The target is a DUF6998 domain-containing protein from Bartonella, possibly one domain of it: MASSPTILKQSIAELLAICDKLREAYPARSFALDGVLLGDIGKTLAEADYFLKILSPKQQQHNAVSTHPDNHGAKIELRVTMQDSIFYMGVTEERVPDYYLGLKIKHNGDLEEIYNGPGWLINEYFGFKNKQIKTTSRTLDIKRLKQLNKDPRANLKIRKRP

The starting binder is a nanobody, numbered sequentially along its chain: QVQLVESGGGSVQAGGSLRLSCVASGDTSYTKIMGWFRQAPGKEREGVAALRISDGSTYYADSVKGRFTVSLDNAKNTVYLQMNSLKPEDTALYYCAARNLSFSVYGRSANYLYWGQGTQVTVSA

Modelled complex:
């Protein structure tokens, strides 16, 4: 069922090499690998590595669901980044996911877990519960999220495939 | 944090009834499911019943189905366990538990974050 992750990891290295060539030629701009392309790469890698399924309609507050028996059907917000910060859309009670899976994509295409745990814990930790928050995303610091990922209350996680 | 306090335990004869209460206090804004567990001496803690707050969905262990009913009073932040047709096998320490995840009413004890201290139920033959 899984597509070849080797193609994706090799492609990331090639894309980054192209970005490096562009930066050398045009040093005033970053040419960062980001946006919809990075999101699609991250979703594909995550489906291969985790018991989750990406949802097709783009209207939902969450973009994946768990396929593992322990938490089957749990709502997942999956985000990826190559930067020091990562998007979070679950800031309101209506949008908070069961789980947030925040992943950093390394230059070699490997995934690093930034946070894998309940969405409510993010909202408590960052103080979103007690604010009148408009329907916007937040950019969260990945160092703080990595620290929160060590909290015992985040011990229920989206399961990785063997 | 959520604090849970159980009450209503006691001794009854087989065939009798008891109603357990569990009052939740503290920050319950993230609580999605309330459950009842029990532990008999020398046995593992087992799930008895649970209720999802958002839609009222319930779960019952096969050993208590048809005899026990879980219910919720949102105004009092209180979950109840009505236990009818009690058997000596129902003798145990009964715990109230709460969890912040809503994806399934059926849940393992590991999915529950907050626990009460328990109330004893003793059913004599």
């Amino acid at each position: 069922m899984a597509s070849s992750p080797t193609i994706l990891k090799q492609s990331i290295a090639e894309l980054l090499a192209i970005c490096d060539k562009l930066r050398e030629a045009y040093p005033a701009r970053s040419f960062a690998l980001d946006g919809v392309l990075l999101g699609d790469i991250g979703k594909t890698l995550a489906e291969a590595d985790y018991f989750l399924k990406i949802l097709s309609p783009k209207q939902q507050q969450h973009n994946a669901v768990s396929t593992h028996p322990d938490n089957h059907g749990a709502k997942i917000e999956l985000r990826v980044t190559m930067q020091d910060s990562i998007f979070y859309m679950g800031v309101t009670e209506e949008r908070v996911p069961d789980y947030y899976l925040g992943l950093k994509i390394k230059h070699n295409g490997d995934l690093e877990e930034i946070y894998n745990g309940p969405g409510w814990l993010i909202n408590e930790y960052f103080g979103f519960k007690n604010k009148q928050i408009k329907t916007t995303s937040r950019t969260l610091d990945i160092k703080r999220l990595k620290q929160l990922n060590k909290d015992p209350r985040a011990n229920l996680k989206i399961r990785k495939r063997p | 944090q959520v604090q849970l306090v159980e009450s209503g335990g006691g001794s009854v004869q087989a065939g009798g009834s008891l109603r357990l209460s569990c009052v939740a206090s503290g920050d319950t804004s993230y609580t999605k499911i309330m459950g009842w567990f029990r532990q008999a001496p020398g046995k593992e803690r087992e799930g008895v019943a649970a209720l999802r707050i958002s839609d009222g969905s319930t779960y019952y262990a096969d050993s208590v189905k048809g005899r026990f009913t879980v219910s919720l009073d949102n105004a009092k932040n209180t979950v109840y366990l009505q236990m009818n047709s009690l058997k000596p096998e129902d003798t145990a320490l009964y715990y109230c538990a709460a969890r912040n995840l809503s994806f399934s009413v059926y849940g393992r004890s590991a999915n529950y974050l907050y626990w009460g201290q328990g109330t004893q139920v003793t059913v004599s033959a």

The target's site includes helix residues E93, W120, N123 and E124, strand residues A74, Y99 and P118, and loop residues D70, N71, V96, D98, K129 and L156. The nanobody meets it with CDR1 and CDR3. Every structure and every effect on binding described here is computed rather than measured. Each variant is built on and compared with the parent sequence, the best design so far.

Q: The binder's Y30 in CDR1 and L113 in CDR3 both rest on target W120, and Y30 also touches target K129. What do Y30W and L113N do?

A: The variant is predicted to bind worse. Its pose is too uncertain to read contacts from, but the bulkier ring may fit poorly, or asparagine may cover W120 less well than leucine.

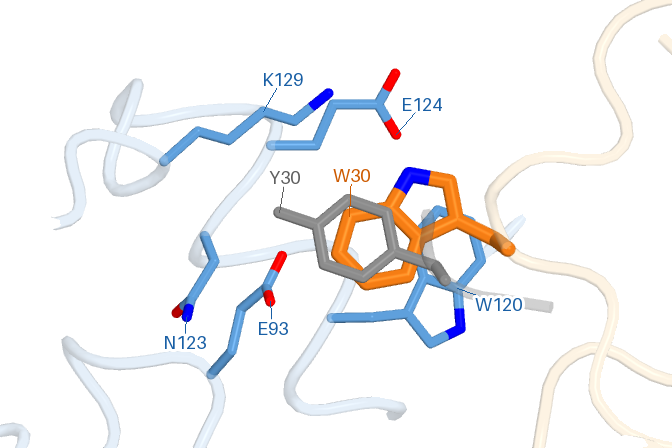
Y30W near target W120 and K129, with the old side chain gray, the new one orange and target residues blue. Here and below, any dashes link polar atoms that lie close in one sampled model; the description keeps to bonds found in a majority of the models.

Q: What about S29Y, Y30Q and F103L? Binder S29 only grazes target E93 and K129, while F103 in CDR3 lies against target N71, A74 and D98.

A: Predicted affinity falls, and no reliable pose emerges. Two interface rings disappear together, which plausibly costs packing surface.

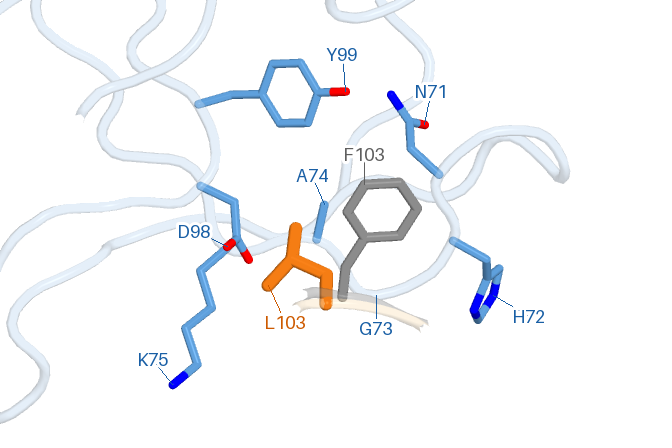
F103L, overlaid on the parent's pose, near target N71, A74 and D98.

Q: How do Y30I and F103E fare in place of those same two rings?

A: They are predicted to weaken binding. The placement is unresolved, though a glutamate beside target D98 could bring repulsion on top of lost packing.

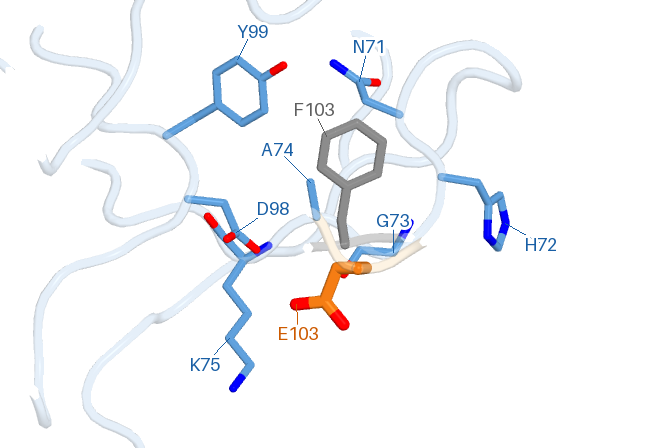
F103E, overlaid on the parent's pose, near target N71, A74 and D98.

Q: Binder R108 in CDR3 forms a salt bridge with target D70. What if R108K accompanies F103L?

A: Predicted affinity is lower, with no dependable pose. Lysine keeps the charge, so suspicion falls on the missing ring, although arginine's shape could also matter.

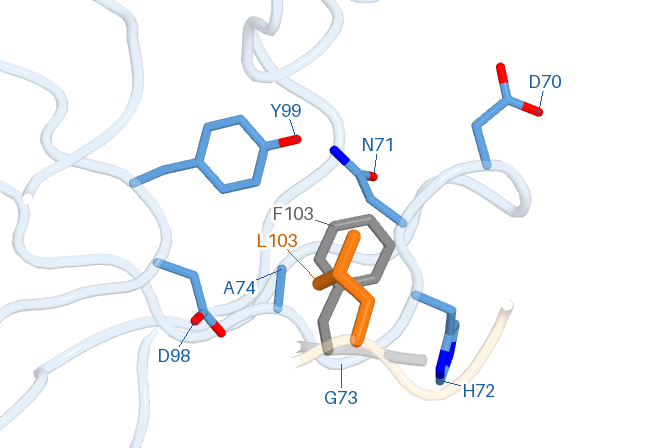
F103L near target D70, N71, A74 and D98.

Q: In CDR3, S102 hydrogen-bonds to target D98, and N111 brushes target D70 and L156. What follows from Y30F, S102K and N111E?

A: The combination is predicted to be damaging, and its contacts cannot be trusted. Positions 30 and 102 each lose a hydroxyl, and an acid arrives near target D70; any of these might be responsible.

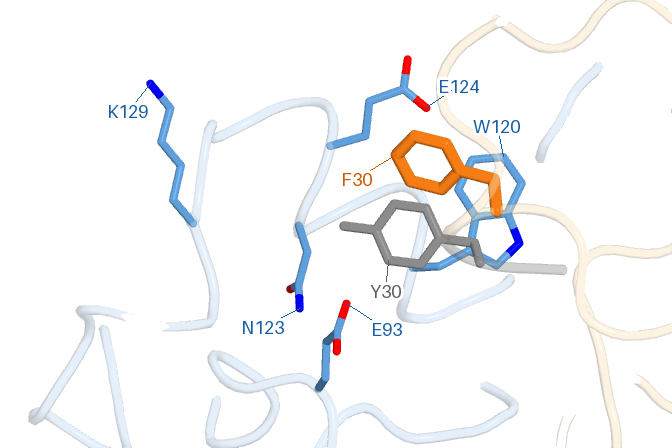
Y30F near target W120, N123 and K129.

Q: Binder L101 in CDR3 sits against target D98 and Y99. What happens with Y30D, L101V and R108N?

A: This variant is predicted to bind worse and has no settled pose. All three side chains shrink, so they may simply fall short of their former partners.

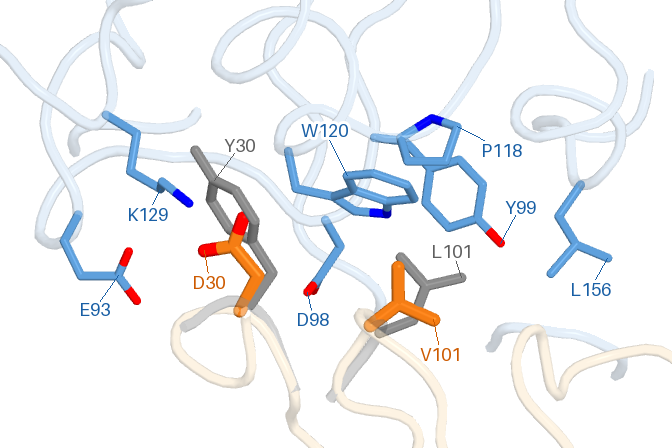
L101V and Y30D, overlaid on the parent's pose, near target D98, Y99, W120 and K129.

Q: Consider S29N and R108H, at the light contact with target E93 and K129 and the bridge to target D70. Which way does the prediction move?

A: Predicted affinity falls, again without a clear pose. Histidine is mostly neutral and probably cannot replace the salt bridge, though S29N may contribute.

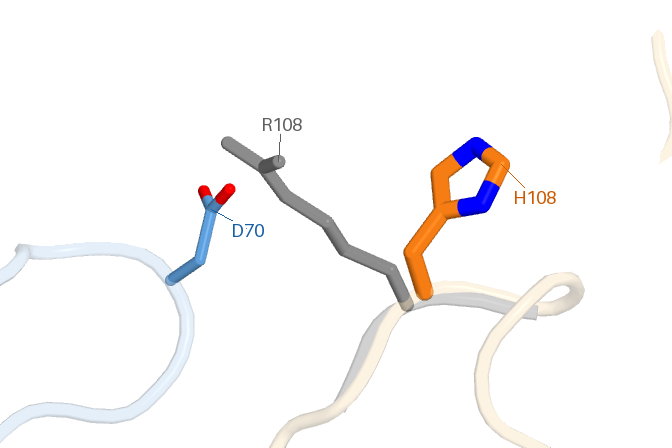
R108H, overlaid on the parent's pose, near target D70.

Q: R108T and N111D change two neighbors of target D70, and L113F changes a residue lying on target W120. What is the result?

A: The set is predicted to weaken binding. The geometry is uncertain, but removing a positive charge and adding a negative one seems ill suited to D70.

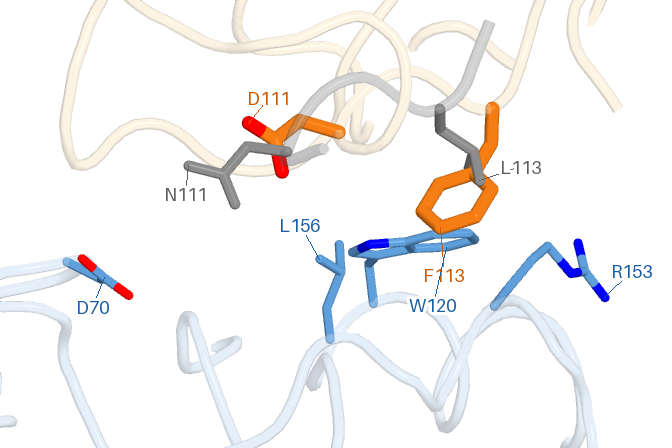
L113F and N111D near target D70, W120 and L156.

Q: Binder N100 in CDR3 touches target W120, and L101 and S102 meet target D98. What do N100M, L101R and S102R bring?

A: Predicted affinity is lower, and the binder finds no convincing placement. Arginines might seem a match for D98, but three long side chains in a row may crowd this stretch.

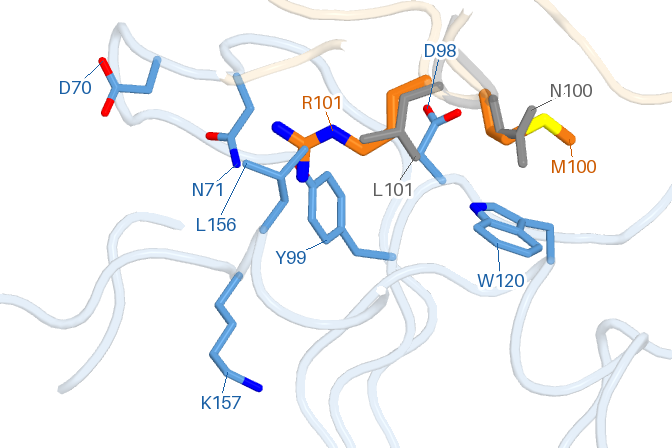
L101R and N100M, overlaid on the parent's pose, near target D98, Y99 and W120.

Q: Binder D27 in CDR1 pairs with target K129 but lies near the like-charged target E124. How do D27Y and Y30E turn out?

A: They are predicted to be damaging, and the pose is unreliable. The acid effectively moves to position 30, perhaps sacrificing both the salt bridge and the ring on target W120.

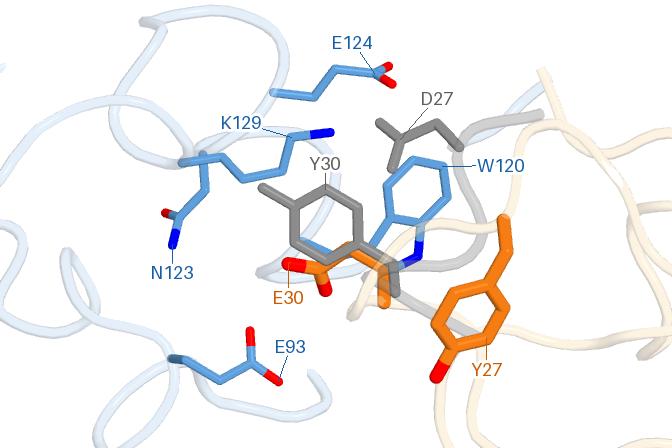
Y30E and D27Y, overlaid on the parent's pose, near target W120, E124 and K129.

Q: What of S29P, Y30K and R108Y, replacing residues that face target E93, K129, W120 and D70?

A: The variant is predicted to bind worse, with no trustworthy contacts to explain why. Proline may distort CDR1, and lysine may be repelled by target K129. The starting nanobody remains the parent sequence.

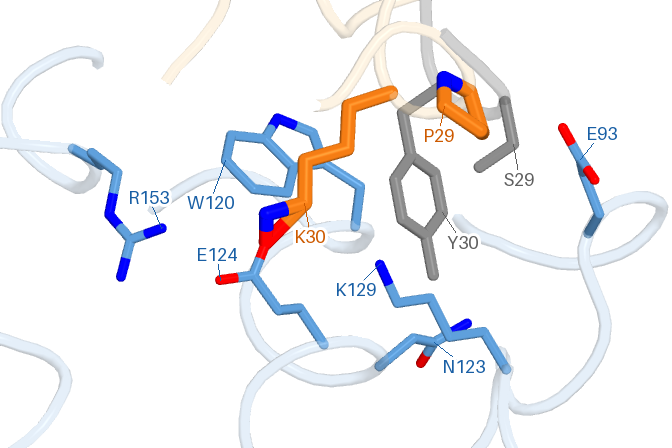
Y30K and S29P near target E93, W120 and K129.

Q: Binder K32 in CDR1 forms a salt bridge with target E93, S104 in CDR3 has no lasting contact, and N111 skims target D70 and L156. What do K32R, S104E and N111F do?

A: Predicted affinity rises sharply, and all three enter the parent sequence. F111 packs against target L156, R32 hydrogen-bonds to the backbone of target E93, and E104 still has no steady partner. Binder Y30 gains target V96, while D27 no longer sits close to target E124. Covering a leucine with a hydrophobic ring is a plausible source of the gain, but no substitution is tested alone.

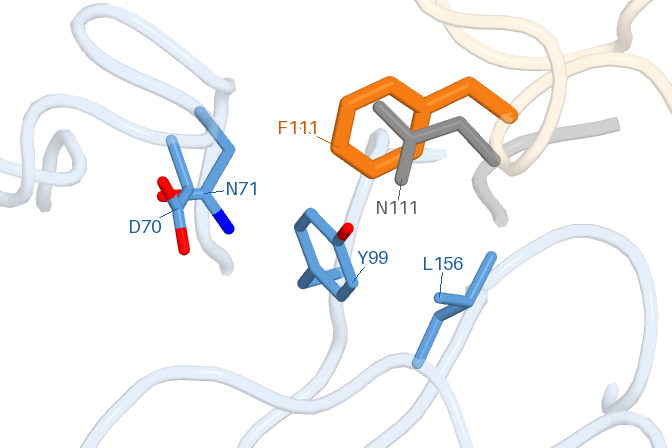
N111F near target D70, N71, Y99 and L156.

Q: Binder Y30 now touches target E93, V96, W120, N123 and K129 and hydrogen-bonds to the backbone of target F128. In CDR3, A110 grazes target L156 and F111 packs on it. What about Y30I, A110Y and F111N?

A: The variant is predicted to bind far worse, and the pose shifts. I30 keeps only target W120, and R32 loses its backbone bond. Y110 lies against target D70 and R159 and bonds to the backbone of target K157, N111 bonds to the backbone of D70, and L101 picks up target Y99. These additions apparently cannot offset losing the rings at 30 and 111, so the substitutions are dropped.

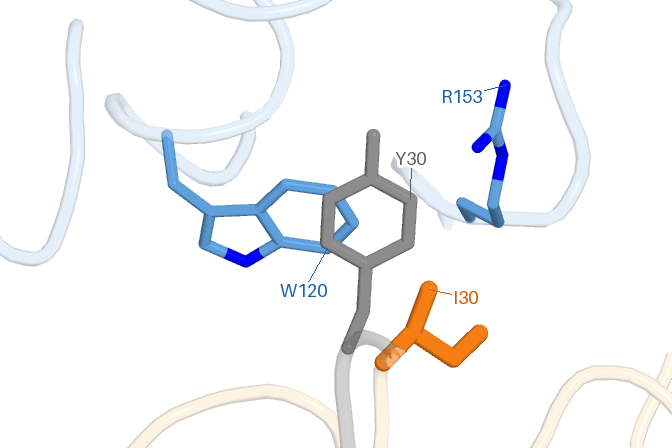
Y30I near target W120 and R153, with the old binder overlaid on the new pose.

Q: Binder R108 both packs against target D70 and pairs with its charge, while A110 hardly reaches target L156. What comes of R108Y with A110K?

A: The pair is predicted to strengthen binding and is carried forward. Y108 keeps the packing on D70, K110 takes over the salt bridge despite the nearby positive target R159, and F111 gains target N71. R108Y appeared earlier in a variant with lower predicted affinity, alongside other substitutions and without K110. Arginine at 108 therefore looks dispensable when a neighbor supplies the charge.

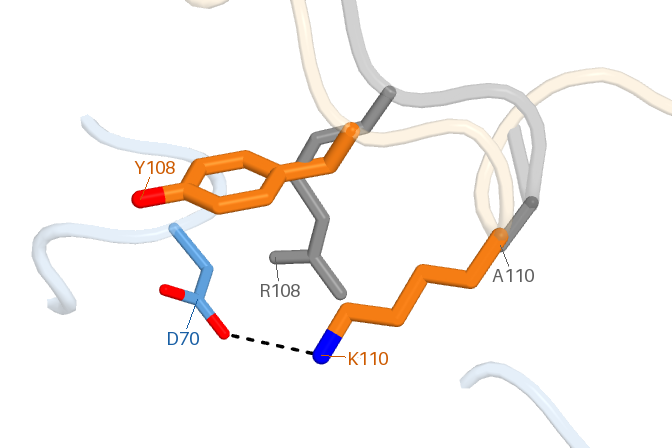
A110K and R108Y near target D70.

Q: Binder I33 in CDR1 makes no steady contact, and L101 now rests only on target D98. How do I33V and L101Y compare?

A: They are predicted to be advantageous, and both are kept. V33 stays clear of the target, while Y101 spans target D98, Y99 and P118. A flat ring probably covers this patch better than leucine, or the valine and arginine tried earlier, although an indirect effect of V33 is possible.

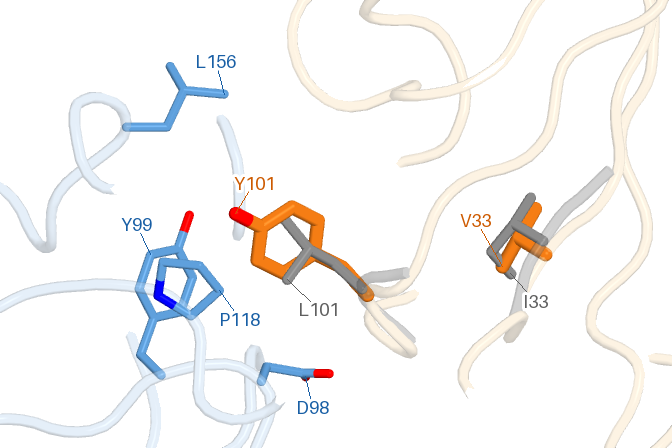
L101Y and I33V near target D98, Y99, P118 and L156.

The best design carries K32R, I33V, L101Y, S104E, R108Y, A110K and N111F. It has a confidently modelled interface and is predicted to bind far better than the start: QVQLVESGGGSVQAGGSLRLSCVASGDTSYTRVMGWFRQAPGKEREGVAALRISDGSTYYADSVKGRFTVSLDNAKNTVYLQMNSLKPEDTALYYCAARNYSFEVYGYSKFYLYWGQGTQVTVSA

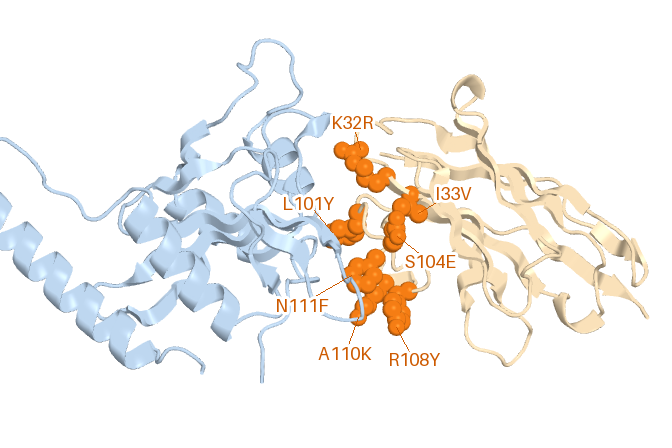
The final complex, with the target pale blue, the binder pale orange and side chains that differ from the start as orange spheres.

For this target, the predictions favor aromatic packing supported by a few polar contacts. In CDR1, they favor tyrosine at 30 against target V96, W120, N123 and E124, arginine at 32 for the backbone of target E93, and aspartate at 27 for target K129, even though the final model again places it near target E124.

In CDR3, they favor tyrosine at 101 over target Y99 and P118, a small hydrogen-bonding serine at 102 for target D98, and phenylalanine at 103 on target N71 and A74. Binder N100 and L113 help cover target W120. Target D70 is best served by packing from binder V105 and Y108 with a positive partner at 110, and target L156 by a hydrophobic ring at 111.

The predictions argue against replacing binder Y30 or F103, putting acids at 103 or 111, lengthening S102, or leaving target D70 without a positive partner. Because every variant changes several residues at once, these preferences are inferences from combinations.